Editing an antibody Fv against a Kineococcus radiotolerans membrane protein

The target is an integral membrane protein from Kineococcus radiotolerans, possibly just one domain of it.

Target sequence: MEPIHLARILALVNTALDGLVVGLGQRTYDLPGRGRRLAAQCGVAFAAGAVMAAADAVWDAATRDRTAPVDPDVIPAHESSLAIGHLVLSTACLPVWWFGRGLPERMRRGGNPRPNRTLALPLGLAYAAGAAPLWWAHARRRTDALTP

Starting Fv, numbered sequentially along each chain: VH: EVKLHQSGAELVNPGASVKISCKAPGYSSTSKYTEWVKQRPGHGLEWIGEIYTTFGLTNYNEKFKDKATFTADTSSNTAYMQLSSLTSDDSAVYYCAKGPNFYWGQGTTVTVSS VL: DIELTQSPSSMYASLGERVTITCKASQDINNFVNWFQQKPGKSPKTLIYHASKLLDGVPSRFSGSGSGQDYSLIISSLEFEDMGIYYCLQNKQLPLTFGGGTKLELK

Predicted complex (target, then binder):
């Protein structure tokens, strides 16, 4: 398989994981009690982290023979760009959260017993749509970093 | 400058075990393979094996599979090799390196008293 | 296991001389060859990976060539600092294997 095709498959997986973390995270706010909610949020984060680490292991195994020796103190530019992009995306989401924080209660008063469950898919998909270009650019850049 | 830091020299008795550490400074986005290599005087370099530190997945040279055990601690960015049942043939300099194209540590001398 | 045979095991060369060190594999290794330099009392240092690709910071007088089973490290004009032992490594299949080394000494 050509490295760019594998990188794009992994980018789709990671985009979907970003959306799932947001969507499932939203859903946890319908859980009773702070302890149960925190446990669910930690479980979601752990599971997503494990899948992302496995995707990296697949990439590392498939590209093992094309990786240049790299100074371990240097962060690759494509990883820094991805991290900055996620920071920007998360920061851009703060106003949406702040101005939307009353929406679940309004939905409850309107008869919806689980408003955070209803919001989970739209918010997950919206976040995934914002994250998709970050992962797609990362896929190209990590492939370009391989030795020809 | 040496970027991988290995633990200091060891003088040990026959039959004992020793654990060598290999700390990579910085973050873990570099190669996650840590290679282990033995160098004896007059015998050149021998590959002992490797560990993919994220999942602790190991590949051992069959020659060393009953001698060496690899572990890793991703939170401290440190890989370990334990050598067991030491004999005089285990006296050597042991290197770690970031694989697959080898970015070498400074080496750890192990001396098994005869 | 893939066996690497380095030649010569040791050699003398004069400053400015072109030096060639060879590494012959027991089977096709498809350019998965690294070259290392080890100076006395030091750890090995990677010079070349993937048969011919020079690491950043390695002097341009070093080069690698070859294909299939036969590979060479070439020093175009020997300098005093180039003394030491040179090793090849195959990275095509596990277990990874090294050549026996070539000791390079000043004539």
């Amino acid at each position: 398989m050509e490295p760019i095709h594998l990188a794009r498959i992994l980018a789709l997986v990671n985009t979907a994981l970003d959306g799932l973390v947001v969507g499932l995270g939203q859903r946890t706010y319908d859980l009773p009690g702070r302890g149960r909610r925190l446990a669910a949020q930690c479980g979601v984060a752990f599971a997503a982290g494990a899948v992302m680490a496995a995707a990296d292991a697949v990439w590392d195994a498939a590209t093992r023979d094309r990786t240049a020796p790299v100074d371990p103190d240097v962060i690759p530019a494509h990883e820094s760009s991805l991290a900055i992009g996620h920071l920007v995306l998360s920061t851009a989401c703060l106003p949406v959260w702040w101005f939307g924080r009353g929406l679940p209660e309004r939905m409850r008063r309107g008869g919806n017993p689980r408003p955070n469950r209803t919001l989970a898919l739209p918010l997950g998909l919206a976040y995934a749509a914002g994250a998709a270009p970050l992962w797609w650019a990362h896929a190209r850049r990590r492939t370009d970093a391989l030795t020809p | 400058e040496v970027k991988l830091h290995q633990s200091g020299a060891e003088l040990v008795n026959p039959g004992a075990s020793v654990k060598i550490s290999c700390k990579a400074p910085g973050y873990s986005s570099t190669s996650k393979y840590t290679e282990w290599v033995k160098q004896r005087p007059g015998h050149g370099l021998e590959w002992i094996g490797e560990i993919y530190t994220t999942f602790g997945l190991t590949n051992y040279n069959e020659k060393f599979k009953d001698k060496a055990t690899f572990t890793a601690d991703t939170s401290s960015n440190t890989a370990y090799m334990q050598l067991s049942s030491l004999t005089s043939d285990d006296s050597a300099v042991y290197y770690c390196a970031k694989g697959p194209n080898f970015y070498w540590g400074q080496g750890t001398t192990v001396t098994v008293s005869s | 296991d893939i066996e690497l045979t380095q030649s010569p095991s040791s050699m003398y060369a004069s400053l400015g001389e072109r030096v060639t060190i060879t590494c012959k594999a027991s089977q096709d290794i498809n350019n998965f060859v690294n070259w290392f330099q080890q100076k006395p009392g030091k750890s090995p240092k990677t010079l070349i990976y993937h048969a011919s690709k020079l690491l950043d910071g390695v002097p341009s007088r070093f080069s690698g060539s070859g294909s299939g089973q036969d590979y060479s490290l070439i020093i175009s004009s020997l300098e005093f600092e180039d003394m030491g032992i040179y090793y090849c490594l195959q990275n095509k299949q596990l277990p990874l294997t090294f050549g026996g080394g070539t000791k390079l000494e000043l004539k």

All structures and binding outcomes here are computed predictions, untested by experiment.

Trial 1. Q: What do heavy-chain Y33->F + P100->L do to the starting design? A: Predicted binding is essentially unchanged, so the start remains the current lead. In CDR-H1, F33 still rests against target R64 and adds target D60 and A61, while L100 in CDR-H3 gives up proline's contacts with target R64 and T67. Either the tyrosine hydroxyl and the proline matter little, or gains offset losses.

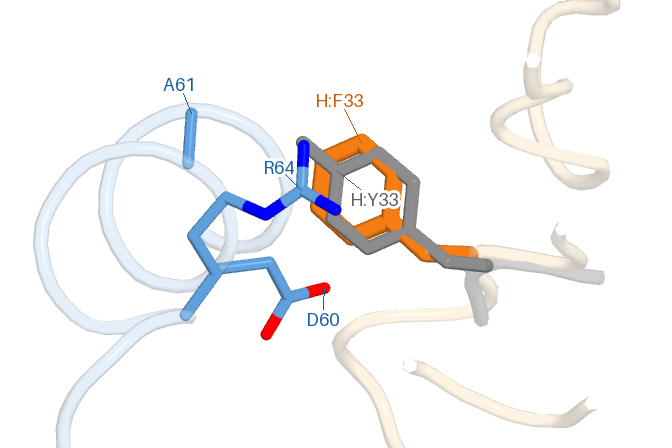
Heavy-chain Y33->F beside target D60, A61 and R64, with the old side chain gray, the new one orange and target residues blue. These views use one predicted model apiece and draw its polar contacts as dashes; only those that persist from model to model count as bonds in the text.

Trial 2. Q: How does the current lead respond to heavy-chain Y27->E + Y52->M? A: Predicted binding is much weaker, and the pair is dropped. Y27 in CDR-H1 lay against target I75 and P76, a nonpolar patch ill suited to glutamate. Y52 in CDR-H2 covered target A57 and D60 and hydrogen-bonded to both, which methionine cannot reproduce. The variant cannot be placed reliably, and either loss could be responsible.

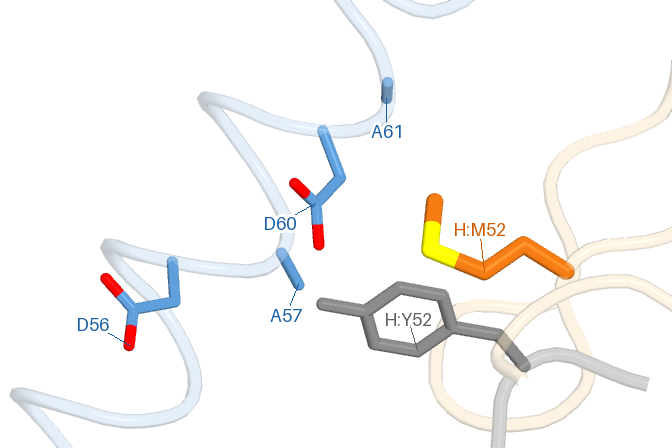
Heavy-chain Y52->M with target D56, A57, D60 and A61.

Trial 3. Q: What follows from heavy-chain Y103->N + light-chain K53->G? A: The variant is a far poorer predicted binder and is discarded. Y103 in CDR-H3 leaned on target P72, a favorable pairing of aromatic ring and proline, whereas K53 in CDR-L2 only grazed target P148. Losing the ring is a plausible cause, though glycine might also loosen its loop. The new binding geometry is uncertain.

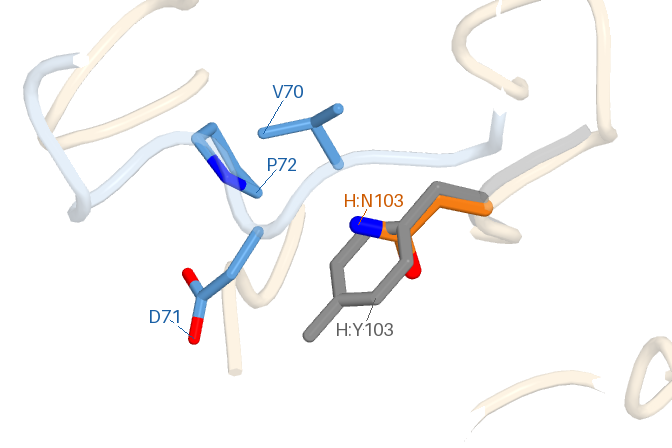
Heavy-chain Y103->N, laid onto the earlier design's pose, with target V70, D71 and P72.

Trial 4. Q: What about heavy-chain E35->D + Y52->R? A: Predicted binding is reduced, and the current lead stays. E35 in CDR-H1 formed a salt bridge with target R64, which the shorter aspartate may not reach. Arginine at 52 could in principle pair with target D60, but it sacrifices the flat ring over target A57. No dependable pose emerges to test either idea.

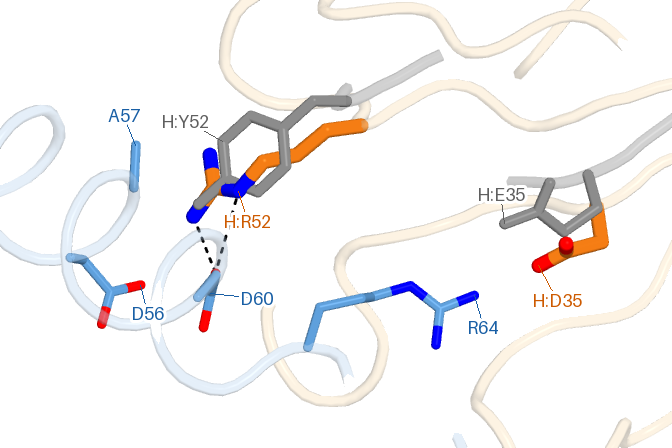
Heavy-chain Y52->R and E35->D with target D56, A57, D60 and R64.

Trial 5. Q: How do light-chain A51->S + L55->A, both in CDR-L2, fare? A: They leave predicted binding about the same and are not kept. Position 51 makes no stable contact with either side chain. A55 still touches target P69, suggesting that leucine's bulk is unnecessary there.

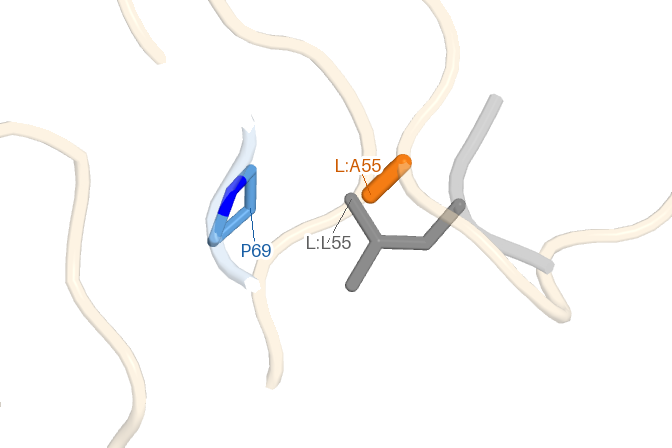
Light-chain L55->A with target P69.

Trial 6. Q: What is the effect of heavy-chain S29->L + light-chain H50->N? A: The pair is predicted to weaken binding and is set aside. S29 in CDR-H1 only brushed target P76, and H50 in CDR-L2 was just as marginal at target D65. These faint contacts do not explain the decline, and the variant's placement is unclear.

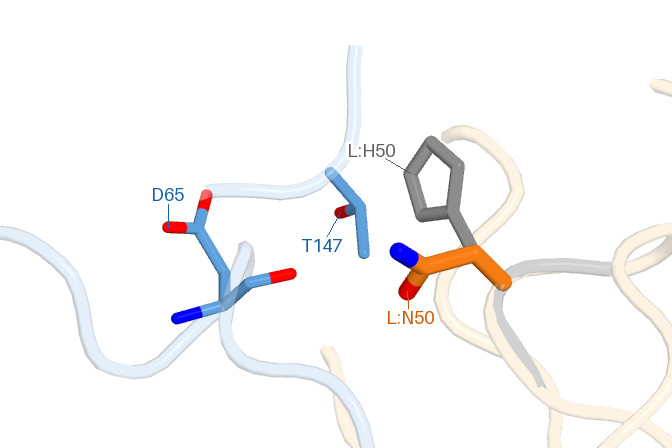
Light-chain H50->N, laid onto the earlier design's pose, with target D65 and T147.

Trial 7. Q: What happens with heavy-chain N101->M + light-chain N91->H? A: Predicted binding is improved, and this becomes the current lead. In CDR-H3, M101 loses asparagine's hydrogen bond to the target T67 backbone and its contact with target P69, but neighboring heavy-chain F102 now settles against target T67 and A68. In CDR-L3, where N91 just skimmed target R64, H91 lies against target D65. The two rings may fit this target loop more closely, though the edits' shares cannot be separated.

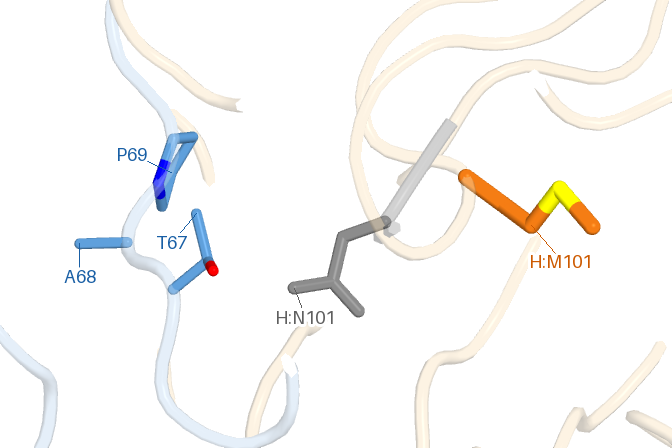
Heavy-chain N101->M with target T67, A68 and P69.

Trial 8. Q: How do the CDR-H1 edits heavy-chain S29->D + Y33->Q compare with the current lead? A: Predicted binding is sharply reduced, with no trustworthy pose, so neither is retained. S29 had come to rest on target P76, and Y33 on target D60 and R64. Since phenylalanine was tolerated at 33, the missing ring may matter, but a charge beside the target's proline could also be costly.

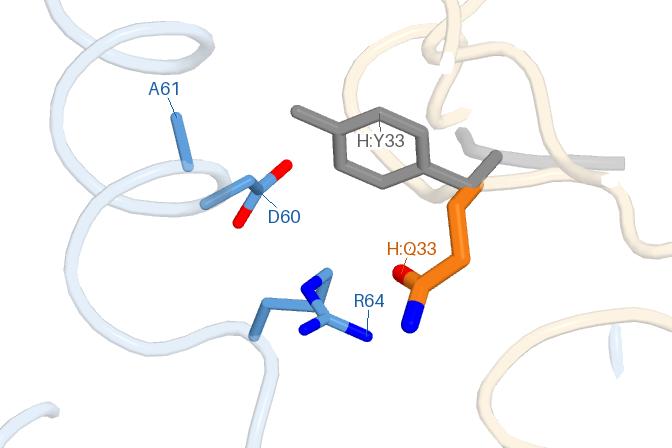
Heavy-chain Y33->Q with target D60, A61 and R64.

Trial 9. Q: What does light-chain L94->S do alone? A: Predicted binding is practically unchanged, and the current lead stands. This CDR-L3 leucine hardly reached target R64, and serine makes no lasting contact, so leucine apparently contributes little.

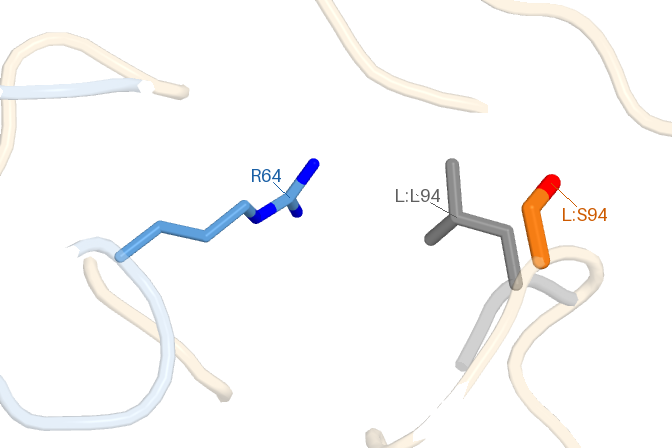
Light-chain L94->S with target R64.

Trial 10. Q: What comes of heavy-chain Y52->S + F102->L? A: This is a much poorer predicted binder, and it is rejected. Serine is probably too short to copy Y52's packing on target A57 and hydrogen bond to target D60. Leucine lacks the flat face that F102 laid across target T67, A68 and P69. With both rings gone and the pose unresolved, the loss cannot be assigned to one edit.

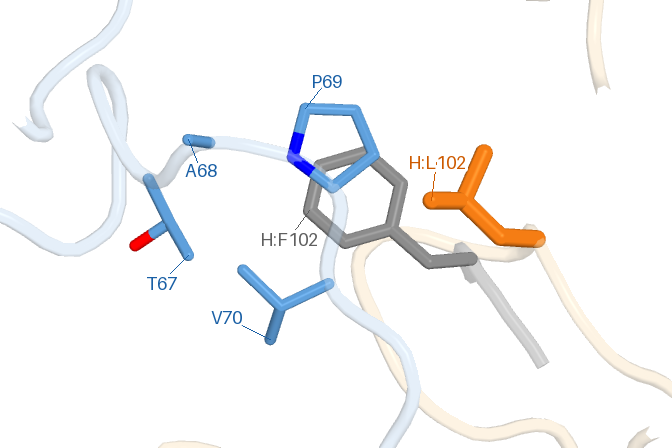
Heavy-chain F102->L with target T67, A68, P69 and V70.

Trial 11. Q: What does heavy-chain F102->Y do? A: Predicted binding is stronger, and the edit joins the current lead. Y102 keeps the packing on target T67, A68 and P69 and adds a hydrogen bond to the T67 backbone. A loop can leave backbone groups free for such partners, so the hydroxyl likely explains the gain, although CDR-H1 also picks up contacts with target P72 and V74.

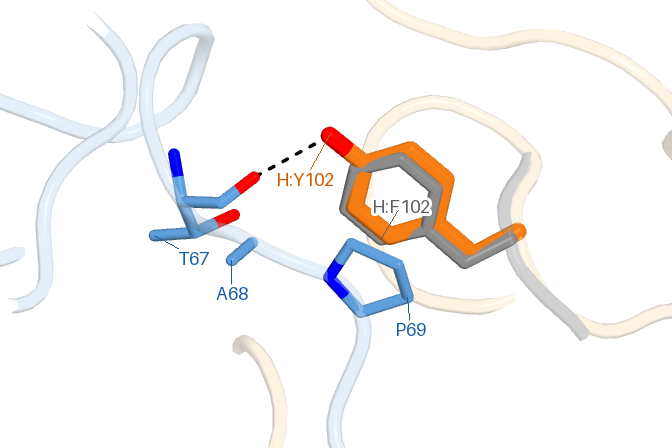
Heavy-chain F102->Y with target T67, A68 and P69.

Trial 12. Q: What results from heavy-chain Y102->F + light-chain H91->N? A: Predicted binding is far weaker, so Y102 and H91 stay. F102 loses the hydrogen bond and keeps only target P69. N91 scarcely reaches target D65, which histidine both packed against and hydrogen-bonded. The drop exceeds the hydroxyl's earlier benefit, suggesting that position 91 also contributes.

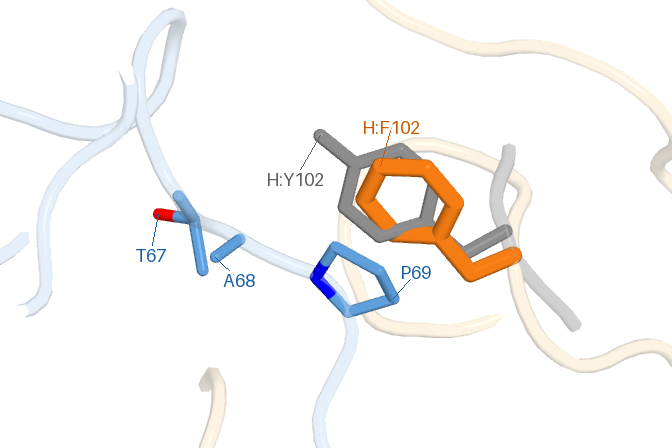
Heavy-chain Y102->F with target T67, A68 and P69.

Trial 13. Q: How does heavy-chain G99->A in CDR-H3 fare? A: Predicted binding is effectively unchanged, and glycine is kept. Glycine had no stable contact, and the added methyl merely grazes target R64 and T67. There seems to be room for it, but little to gain.

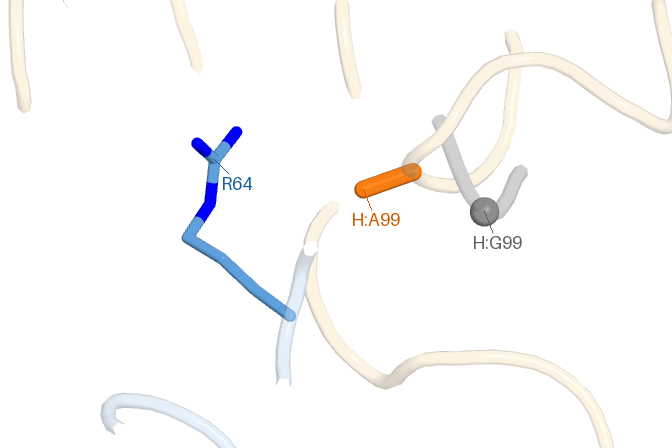
Heavy-chain G99->A with target R64.

Trial 14. Q: What about light-chain H91->F? A: Predicted binding is about the same, and H91 remains in the current lead. Phenylalanine loses the hydrogen bond to target D65 but still packs there. Together with trial 12, this suggests that the ring matters more than the bond, though new contacts from heavy-chain K3 and Y103 may compensate.

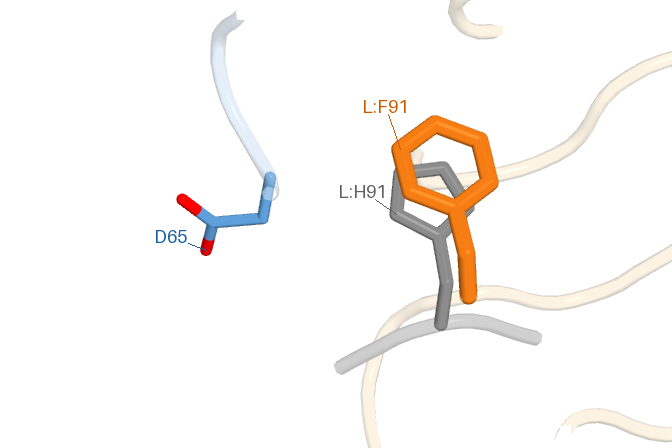
Light-chain H91->F with target D65.

Trial 15. Q: What do heavy-chain S28->Y + G99->A do? A: The pair leaves predicted binding roughly unchanged and is not adopted. In CDR-H1, where serine only skimmed target P72, Y28 forms a backbone-to-backbone hydrogen bond with it and spreads over target D73, V74 and I75. However, heavy-chain S29 and T30 lose their holds on target V74 and P72, so this looks like an even trade. A99 again makes only glancing contact.

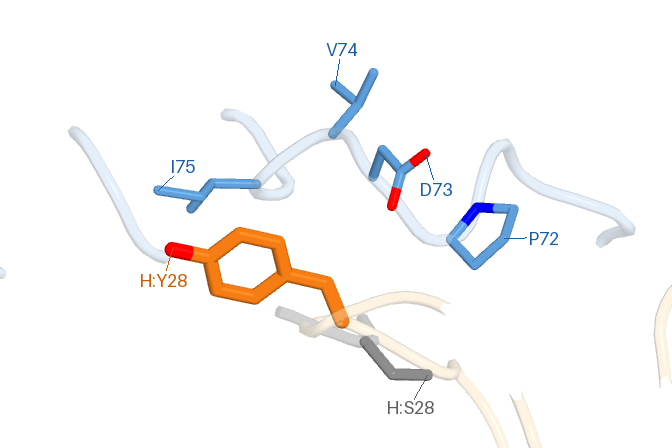
Heavy-chain S28->Y with target P72, D73, V74 and I75.

Trial 16. Q: What is the outcome of heavy-chain T54->F + light-chain L94->R? A: The variant is a better predicted binder and becomes the current lead. In CDR-H2, F54 packs on target A53, which threonine hardly reached; small helical alanines leave room for a ring. R94 turns a marginal position into a salt bridge with target D65 and lies along target R64. The nearby acid may offset repulsion between the arginines. Either edit, or both, could supply the gain.

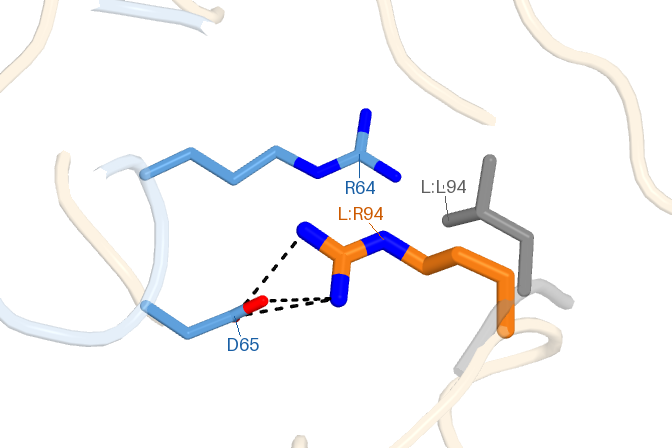
Light-chain L94->R with target R64 and D65.

Trial 17. Q: What follows from heavy-chain Y102->F + light-chain R94->L? A: Predicted binding is greatly reduced, and the current lead holds. F102 still covers target T67, A68 and P69 but loses the backbone hydrogen bond, while L94 forfeits the salt bridge to target D65. Heavy-chain F54 is still present, so it evidently cannot make up for both losses.

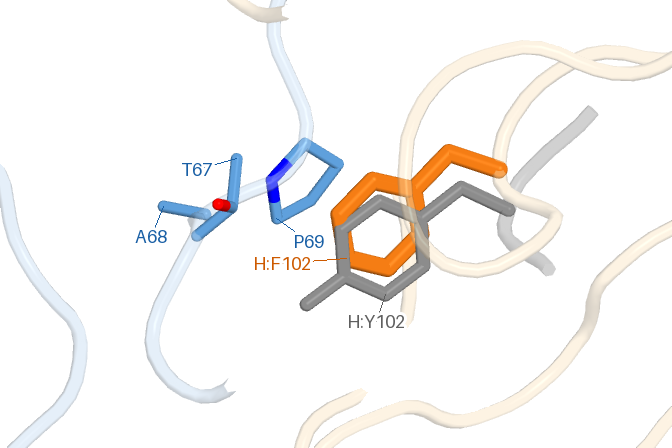
Heavy-chain Y102->F with target T67, A68 and P69.

The best design is that of trial 16, carrying heavy-chain T54->F + N101->M + F102->Y and light-chain N91->H + L94->R. Its predicted binding is far stronger than the start's, with moderate confidence in the modelled interface.

Final sequence: VH: EVKLHQSGAELVNPGASVKISCKAPGYSSTSKYTEWVKQRPGHGLEWIGEIYTFFGLTNYNEKFKDKATFTADTSSNTAYMQLSSLTSDDSAVYYCAKGPMYYWGQGTTVTVSS VL: DIELTQSPSSMYASLGERVTITCKASQDINNFVNWFQQKPGKSPKTLIYHASKLLDGVPSRFSGSGSGQDYSLIISSLEFEDMGIYYCLQHKQRPLTFGGGTKLELK

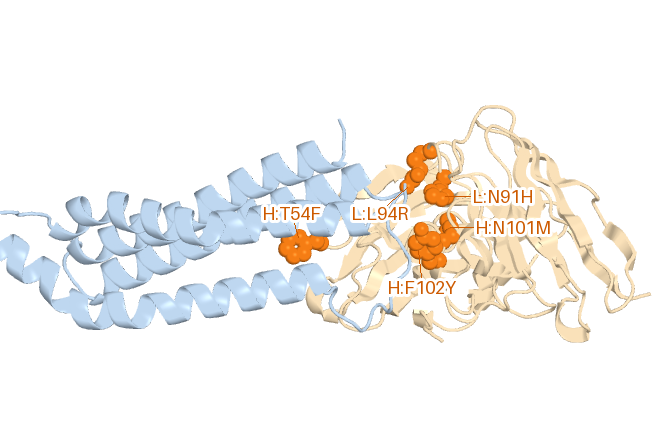
The whole final complex, with the target pale blue, the binder pale orange and side chains that differ from the start as orange spheres.

What does this target want? Along its R64 to P69 loop, the predictions favor tyrosine at heavy-chain 102, packing on target T67 to P69 and hydrogen-bonding to the backbone; this is the one gain traced to a single edit. Against target D65, they favor a ring at light-chain 91 and probably arginine at light-chain 94.

On the target helix from A53 to A61, the favored designs place aromatics at heavy-chain 33, 52, 54 and 55, with Y52 hydrogen-bonding to target D60. Heavy-chain K32 and E50, never varied, complement the charges of target D60 and R64. Farther along, heavy-chain Y27 and Y103 meet target I75 and V70.

The predictions argue against non-aromatic replacements at heavy-chain 27, 33, 52, 102 and 103, and against leucine or aspartate at heavy-chain 29, although all these were tried only in pairs. Extra contacts offer little when they displace neighboring ones.